Substitutions in a nanobody designed against a Natronorubrum mannose-6-phosphate isomerase

The starting design is a nanobody that sits, mainly through CDR3, against strands and loops of a cupin-superfamily mannose-6-phosphate isomerase from Natronorubrum. All structures and outcomes here are computed predictions, untested by experiment.

Target sequence: MDYSVVDPDELEPIEDRDCDLRLVSKSAGLENVAINRFRAEPGEQLPLAYHYHEQQEEAFIVQSGTLHVETPDGEYEVPAGSVFSVRPEAPQRAYNPADAETAVEVFAIGAPAVRGDAVKYEPDDE

Starting design: DVQLVESGGGLVQPGGSLRLSCAASGRTLSDYGMGWFRQAPGKAREFVVAITWDGKIDDAVSLEGRFTISRDNAKNTVYLQINSLRPEDTAVYYCASEKKARFDPLTEPEEYDYWGQGTLVTVSS

Predicted complex (target, then binder):
């Protein structure tokens, strides 16, 4: 298959996630880049936990709402139309705060697509 | 210190079932991924099944789904259910805890830092 069109809303959502996650690149048969669509209602987070990737860099392309990202350097607010980038080894937790007025919708792109690359991060002061 | 103790091994007939247990101390298993490996006499240690801290599972395709991992976080224990036992399943079975809490199950022994002493499963003919 040389070409495909994937509508994330036609995909089955991944079970056991805090928010709506659709595996776009897997459905499209892409092998070198990961593309996932997240939709988080107020109070939901995108990842399973605060984490970092050992090799993968990520870009979060915000389609609607405002994405909030917790990092050791502080909080970031990423409005629709903006891109938030994460280098390898940089911990982060992307979320939609509980007091948000709308859902946040984001396409997350990661490269390289490497198995076992994400590691759970324990913040210094819990 | 982290200690993993397997139990439940024994002699079984072909087609039978066993449930192995791995009790942990010194580490909260819900924070880490766990794996089951096995080693038959004269062979290298072989991946059987793994579960991540968040419950994602991967098993060895060659074992045809006959091996199921589960976890009871309240008891800090991981289990291996072995069904439709065959003579080639005779081995010492080891549980292991991974070095880092990863989101994908890892199949290589080098990714695990704590190992139990093993429990022997013997399948008669």
């Amino acid at each position: 298959m040389d070409y495909s069109v994937v509508d994330p809303d036609e995909l089955e959502p991944i079970e056991d996630r805090d928010c709506d996650l659709r595996l776009v690149s897997k459905s499209a048969g892409l092998e070198n880049v990961a593309i996932n669509r997240f939709r988080a209602e107020p109070g939901e987070q995108l990842p399973l936990a605060y984490h970092y990737h050992e090799q993968q860099e990520e870009a979060f392309i915000v389609q609607s709402g405002t994405l909030h990202v917790e990092t050791p350097d502080g909080e970031y607010e990423v409005p629709a139309g903006s891109v938030f980038s994460v280098r390898p080894e940089a911990p982060q937790r992307a979320y939609n705060p509980a007091d948000a007025e709308t859902a946040v919708e984001v396409f997350a792109i990661g490269a390289p697509a490497v198995r076992g690359d994400a590691v759970k991060y324990e913040p210094d002061d819990e | 210190d982290v200690q993993l103790v397997e139990s439940g091994g024994g002699l079984v007939q072909p087609g039978g079932s066993l449930r192995l247990s791995c009790a942990a101390s010194g580490r909260t298993l819900s924070d880490y991924g766990m794996g089951w490996f096995r080693q038959a006499p004269g062979k290298a240690r072989e991946f059987v099944v793994a579960i991540t801290w968040d419950g994602k599972i991967d098993d060895a395709v060659s074992l045809e789904g006959r091996f199921t991992i589960s976890r009871d976080n309240a008891k800090n224990t991981v289990y291996l259910q072995i069904n439709s036992l065959r003579p080639e399943d005779t081995a010492v079975y080891y549980c292991a805890s991974e070095k880092k809490a990863r989101f994908d199950p890892l199949t290589e022994p080098e990714e695990y830092d704590y190992w139990g002493q093993g429990t022997l499963v013997t399948v008669s003919s």

Numbering is sequential along each chain and follows no antibody scheme. In the binder's CDR3, Lys100 and Arg102 form salt bridges with target Glu54, Ala101 pairs backbone to backbone with target Lys120, and Phe103 lies between two target segments, Leu48 to His51 and Ala118 to Lys120. Binder Asp31 in CDR1 forms a salt bridge with target Lys120, while Trp53 in CDR2 rests against target Leu48, Ala49 and Lys120. Each trial is made on, and compared with, the best design so far, called the working design.

The first trial, R102Y, replaces the arginine that pairs with target Glu54 and hydrogen bonds to the backbone of target Gly116. The variant underperforms by a wide margin in silico, and the model cannot place it reliably. Tyrosine has no positive charge, so loss of the salt bridge is a likely cause.

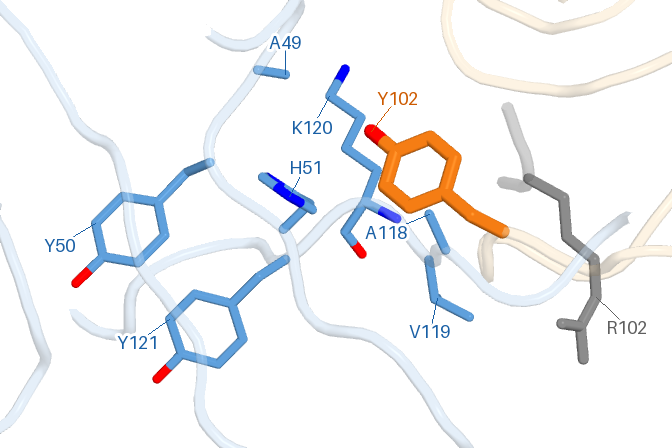
R102Y overlaid on the earlier pose near target Ala49, His51 and Ala118 to Tyr121, with the old side chain gray, the new one orange and target residues blue. Throughout, dashed lines are the polar contacts of just the one model drawn; only those that persist from model to model count as bonds in the text.

K100W changes the other CDR3 partner of target Glu54, a lysine that also leans on target Val119. It falls far below the working design, with no dependable pose. An indole offers nonpolar surface, but probably cannot stand in for a flexible cation beside this carboxylate.

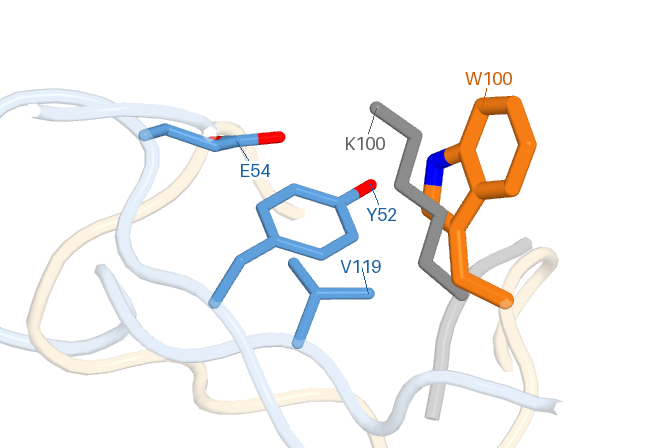
K100W overlaid on the earlier pose, with target Tyr52, Glu54 and Val119.

R102I puts a branched aliphatic residue in place of the arginine linking target Glu54 and Gly116. In silico it underperforms severely, and its placement is uncertain. Isoleucine's side chain can make neither polar interaction, suggesting that both aromatic and aliphatic bulk are poor replacements for the guanidinium group.

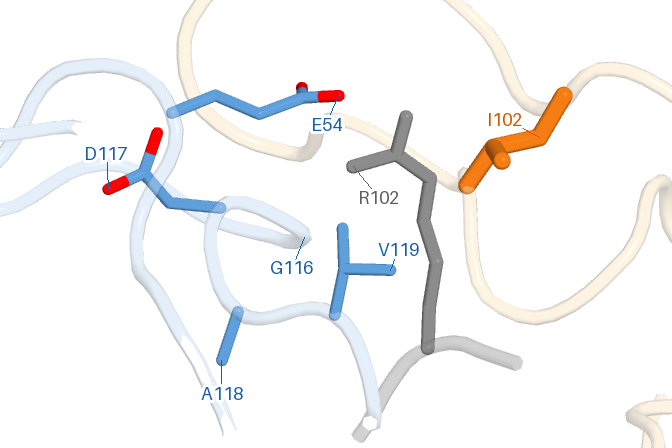
R102I overlaid on the earlier pose, with target Glu54 and Gly116 to Val119.

F103G removes the ring that touches target Leu48, Ala49, His51, Ala118, Val119 and Lys120. The result is a large drop, and no trustworthy complex emerges. Glycine plausibly gives up those contacts without supplying others, and may also loosen CDR3.

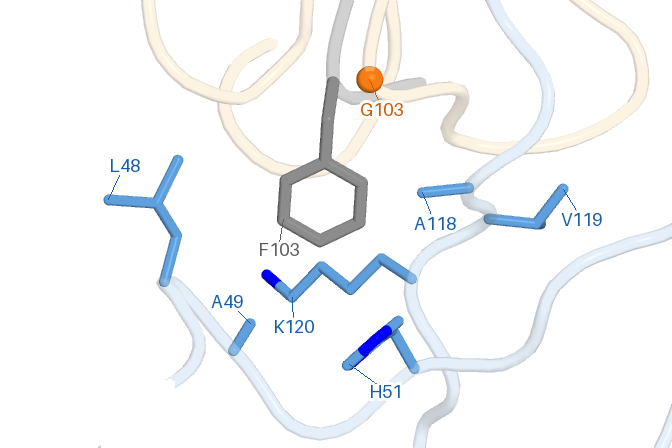
F103G, with target Leu48, Ala49, His51 and Ala118 to Lys120.

D104E+L106I alters two CDR3 residues: Asp104 hydrogen bonds to the backbone of target Gly116, and Leu106 has no persistent target contact. The pair outperforms the starting design in silico and becomes the working design. Glu104 now lies against Gly116, while Ile106 still makes no lasting contact. A longer acid may suit the loop bearing target Arg115, but the effects of the two substitutions cannot be separated.

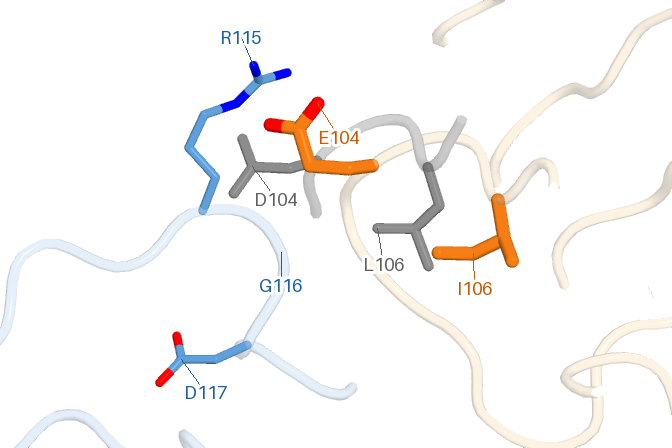
D104E+L106I, with target Arg115, Gly116 and Asp117.

D54Y changes a binder CDR2 aspartate that only grazes target Leu48. This variant outperforms the working design and is carried forward. Tyr54 settles against Leu48, and a ring is probably a better neighbour for leucine than a carboxylate is. The gain comes even though binder Lys56 now approaches the like charge of target Arg115.

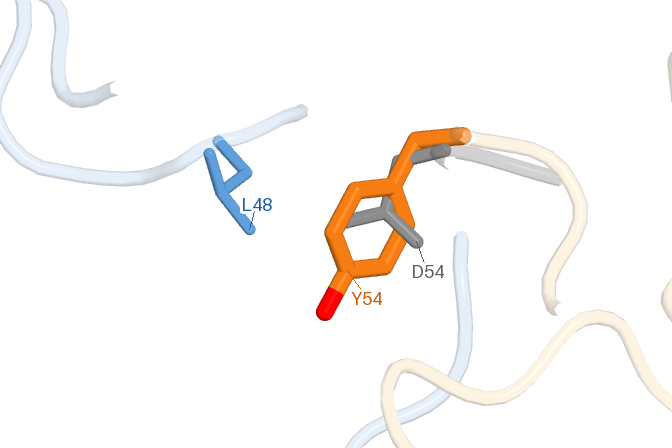
D54Y, with target Leu48.

E104W replaces a glutamate that, in the current working design, touches target Gly116 and forms a salt bridge with target Arg115. It underperforms in silico. Trp104 lies against Arg115, and binder Arg102 gains contact with target Val119, but these apparently do not make up for the lost charge pair and Gly116 contact.

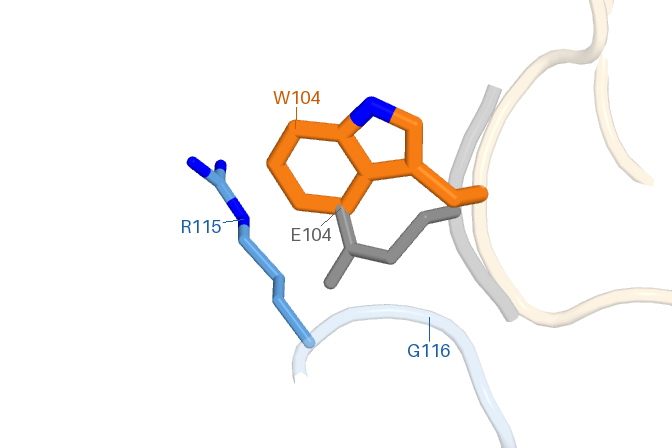
E104W, with target Arg115 and Gly116.

F103V shrinks the phenylalanine spanning the target's Leu48 and Ala118 segments to a small branched residue. The variant fares much worse than the working design. Val103 touches only target Ala118, with which it shares a backbone hydrogen bond, and binder Arg102 again reaches target Val119. Valine seems to surrender the ring's broad contact while offering no polar side chain in return.

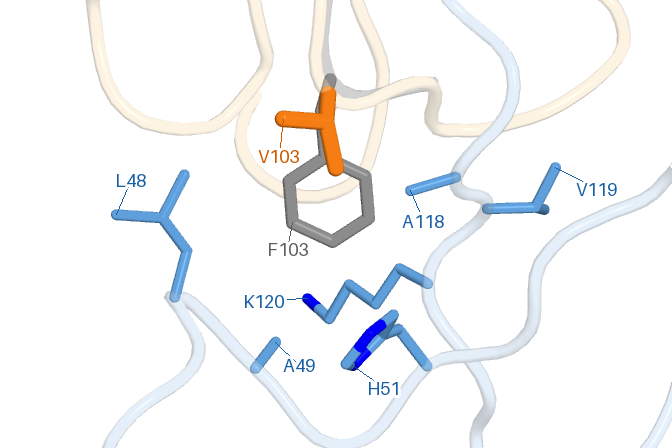
F103V, with target Leu48, Ala49, His51 and Ala118 to Lys120.

R102D+E104G changes the binder's salt-bridge partners for target Glu54 and Arg115, both of which also contact target Gly116. Together they underperform heavily in silico, leaving no credible pose. Asp102 would bring a negative charge toward Glu54, and Gly104 cannot pair with Arg115; either or both could be responsible.

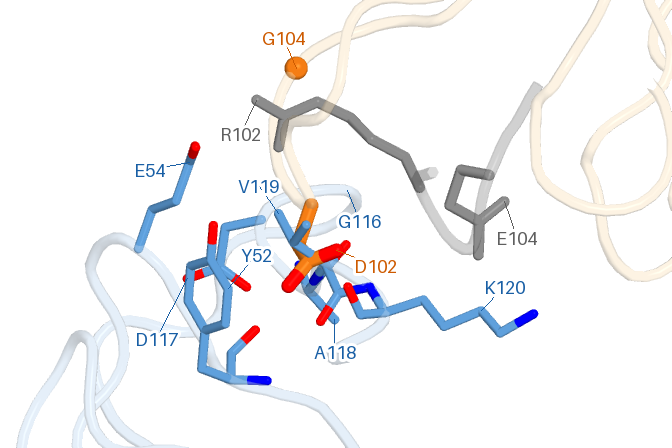
R102D+E104G overlaid on the earlier pose, with target Tyr52, Glu54 and Gly116 to Lys120.

Y54L swaps the binder tyrosine resting on target Leu48 for an aliphatic residue. It is about level with the working design, which keeps Tyr54. Leu54 preserves the contact, suggesting that nonpolar surface matters here more than aromaticity or the hydroxyl.

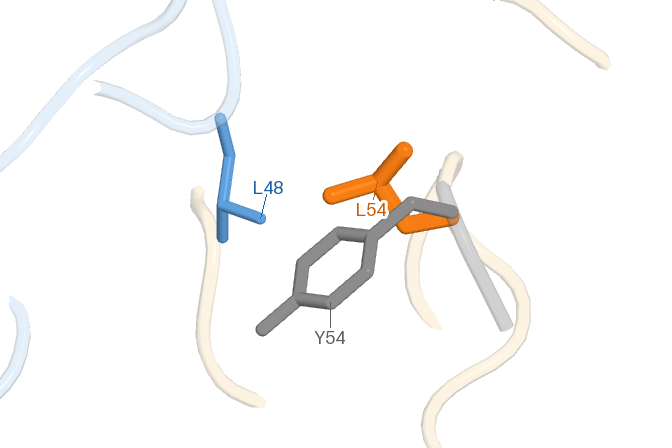
Y54L, with target Leu48.

F103I places isoleucine where the ring meets target Leu48, Ala49, His51 and Ala118 to Lys120. In silico, the variant underperforms markedly. Like valine, Ile103 keeps only Ala118, through close contact and a backbone hydrogen bond, so a branched hydrocarbon appears unable to reproduce the ring's fit.

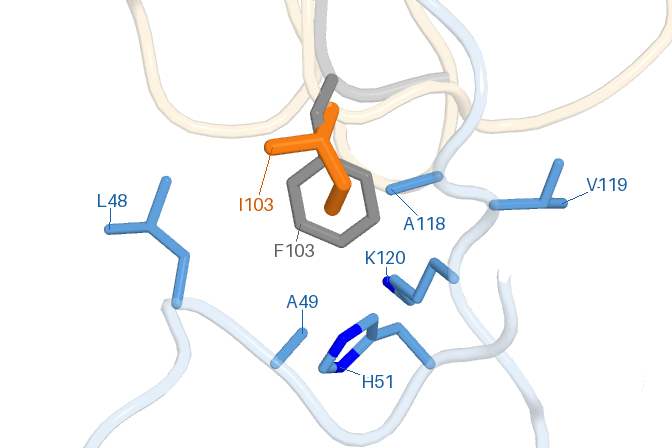
F103I, with target Leu48, Ala49, His51 and Ala118 to Lys120.

F103D exchanges the same ring, lying between the target's Leu48 and Ala118 segments, for a short acid. It outperforms the working design in silico and replaces it. Asp103 sits against target Gly116 and Ala118, pairs with the Ala118 backbone through its own, and adds a side-chain hydrogen bond to that backbone. Elsewhere in the binder, Asp58 forms a salt bridge with target Arg115, Pro105 makes a backbone hydrogen bond to it, Lys56 no longer crowds it, and Arg102 touches target Val119. Aspartate seems to trade the ring's nonpolar contacts for a polar network that glycine, valine and isoleucine do not establish.

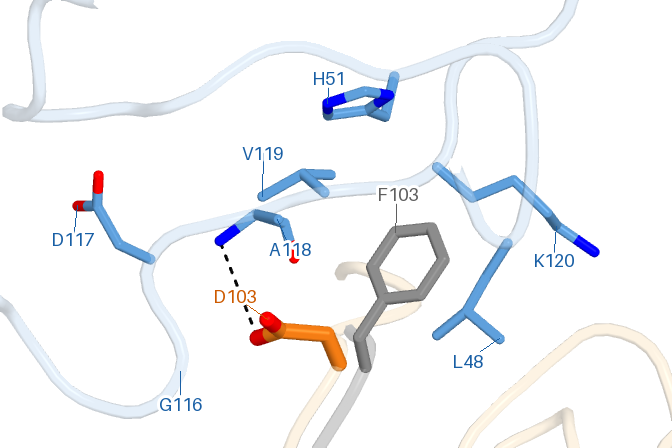
F103D, with target Leu48, His51 and Gly116 to Lys120.

Y54P puts proline in place of the CDR2 tyrosine that contacts target Leu48. A steep decline follows. Pro54 still touches Leu48, but binder Asp58 loses its salt bridge with target Arg115, and binder Asp103 loses both its Gly116 contact and its side-chain hydrogen bond to Ala118. Proline's constrained backbone may distort CDR2 and shift the wider interface.

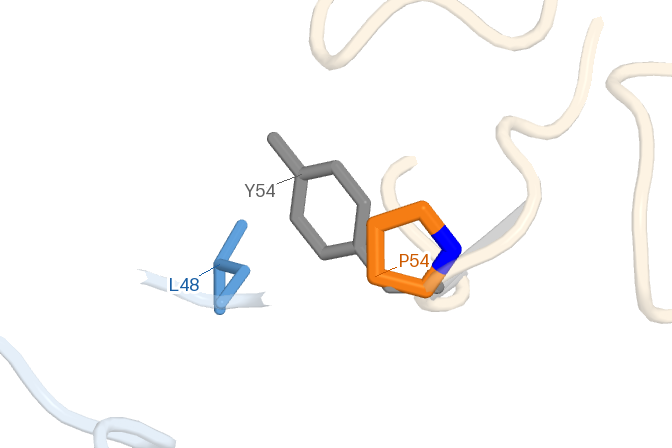
Y54P, with target Leu48.

A101S+D103I changes the alanine that touches and hydrogen bonds to target Lys120, and the aspartate held against target Gly116 and Ala118. The combination underperforms greatly in silico. Ser101 retains alanine's contacts, while Ile103 touches Ala118 and Lys120 and keeps only the backbone-to-backbone bond. The salt bridge from binder Asp31 to target Lys120 disappears, as do close contacts of binder Trp53 with Leu48 and binder Glu104 with Arg115. Isoleucine's earlier showing makes it a suspect, but serine is not tested alone.

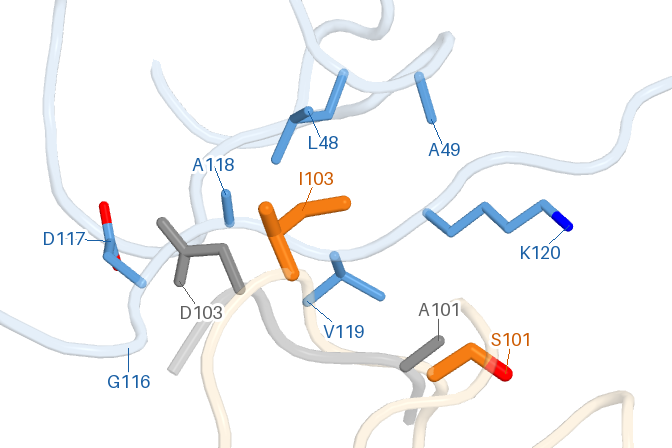
A101S+D103I, with target Leu48, Ala49 and Gly116 to Lys120.

Y54S trades the binder tyrosine beside target Leu48 for a small polar residue. The variant underperforms the working design. Ser54 scarcely reaches Leu48, and binder Asp103 loses contact with target Gly116. As with the original aspartate, the side chain is probably too short and polar to cover the leucine.

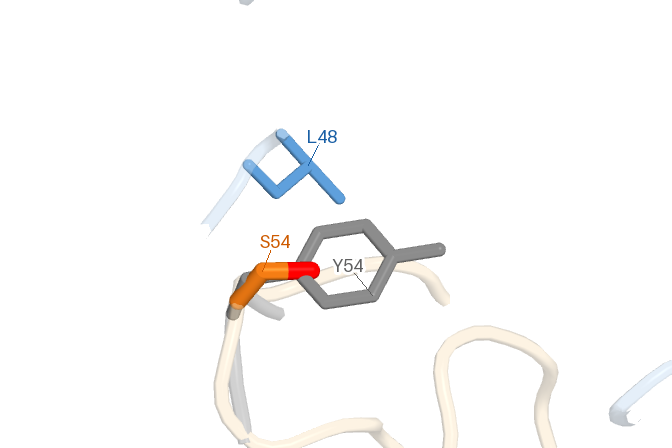
Y54S, with target Leu48.

The best design overall carries D54Y+F103D+D104E+L106I. It far outperforms the starting design in silico, and its interface is predicted with confidence.

Final design: DVQLVESGGGLVQPGGSLRLSCAASGRTLSDYGMGWFRQAPGKAREFVVAITWYGKIDDAVSLEGRFTISRDNAKNTVYLQINSLRPEDTAVYYCASEKKARDEPITEPEEYDYWGQGTLVTVSS

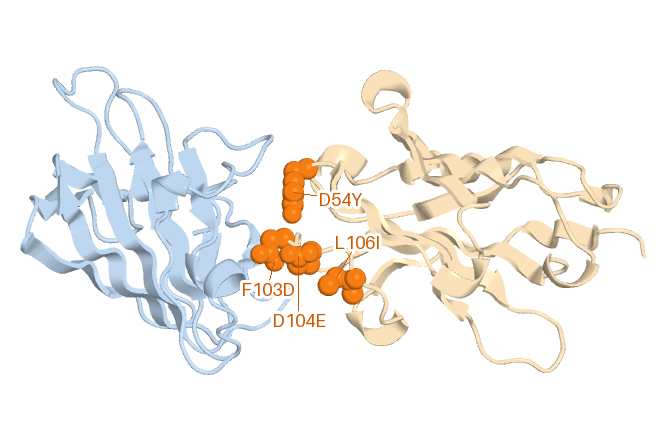
The whole final complex, with the target pale blue, the binder pale orange and side chains that differ from the start as orange spheres.

The predictions favor a CDR3 that matches the target's charges and hydrogen bonds to its backbone. Binder Lys100 and Arg102 supply long cations for target Glu54, and Ala101 pairs with the Lys120 backbone. Position 103 does best as aspartate against target Gly116 and Ala118, with phenylalanine the runner-up. Target Arg115 is best met by acids, binder Glu104 and Asp58, supported by the Pro105 backbone, while binder Asp31 pairs with target Lys120. Around target Leu48, the favored arrangement is Trp53 beside a sizeable nonpolar side chain, tyrosine or leucine, at binder position 54. The predictions disfavor removing the positive charge at binder position 100 or 102, glycine or branched hydrocarbons at 103, tryptophan at 104, and proline or short polar residues at 54.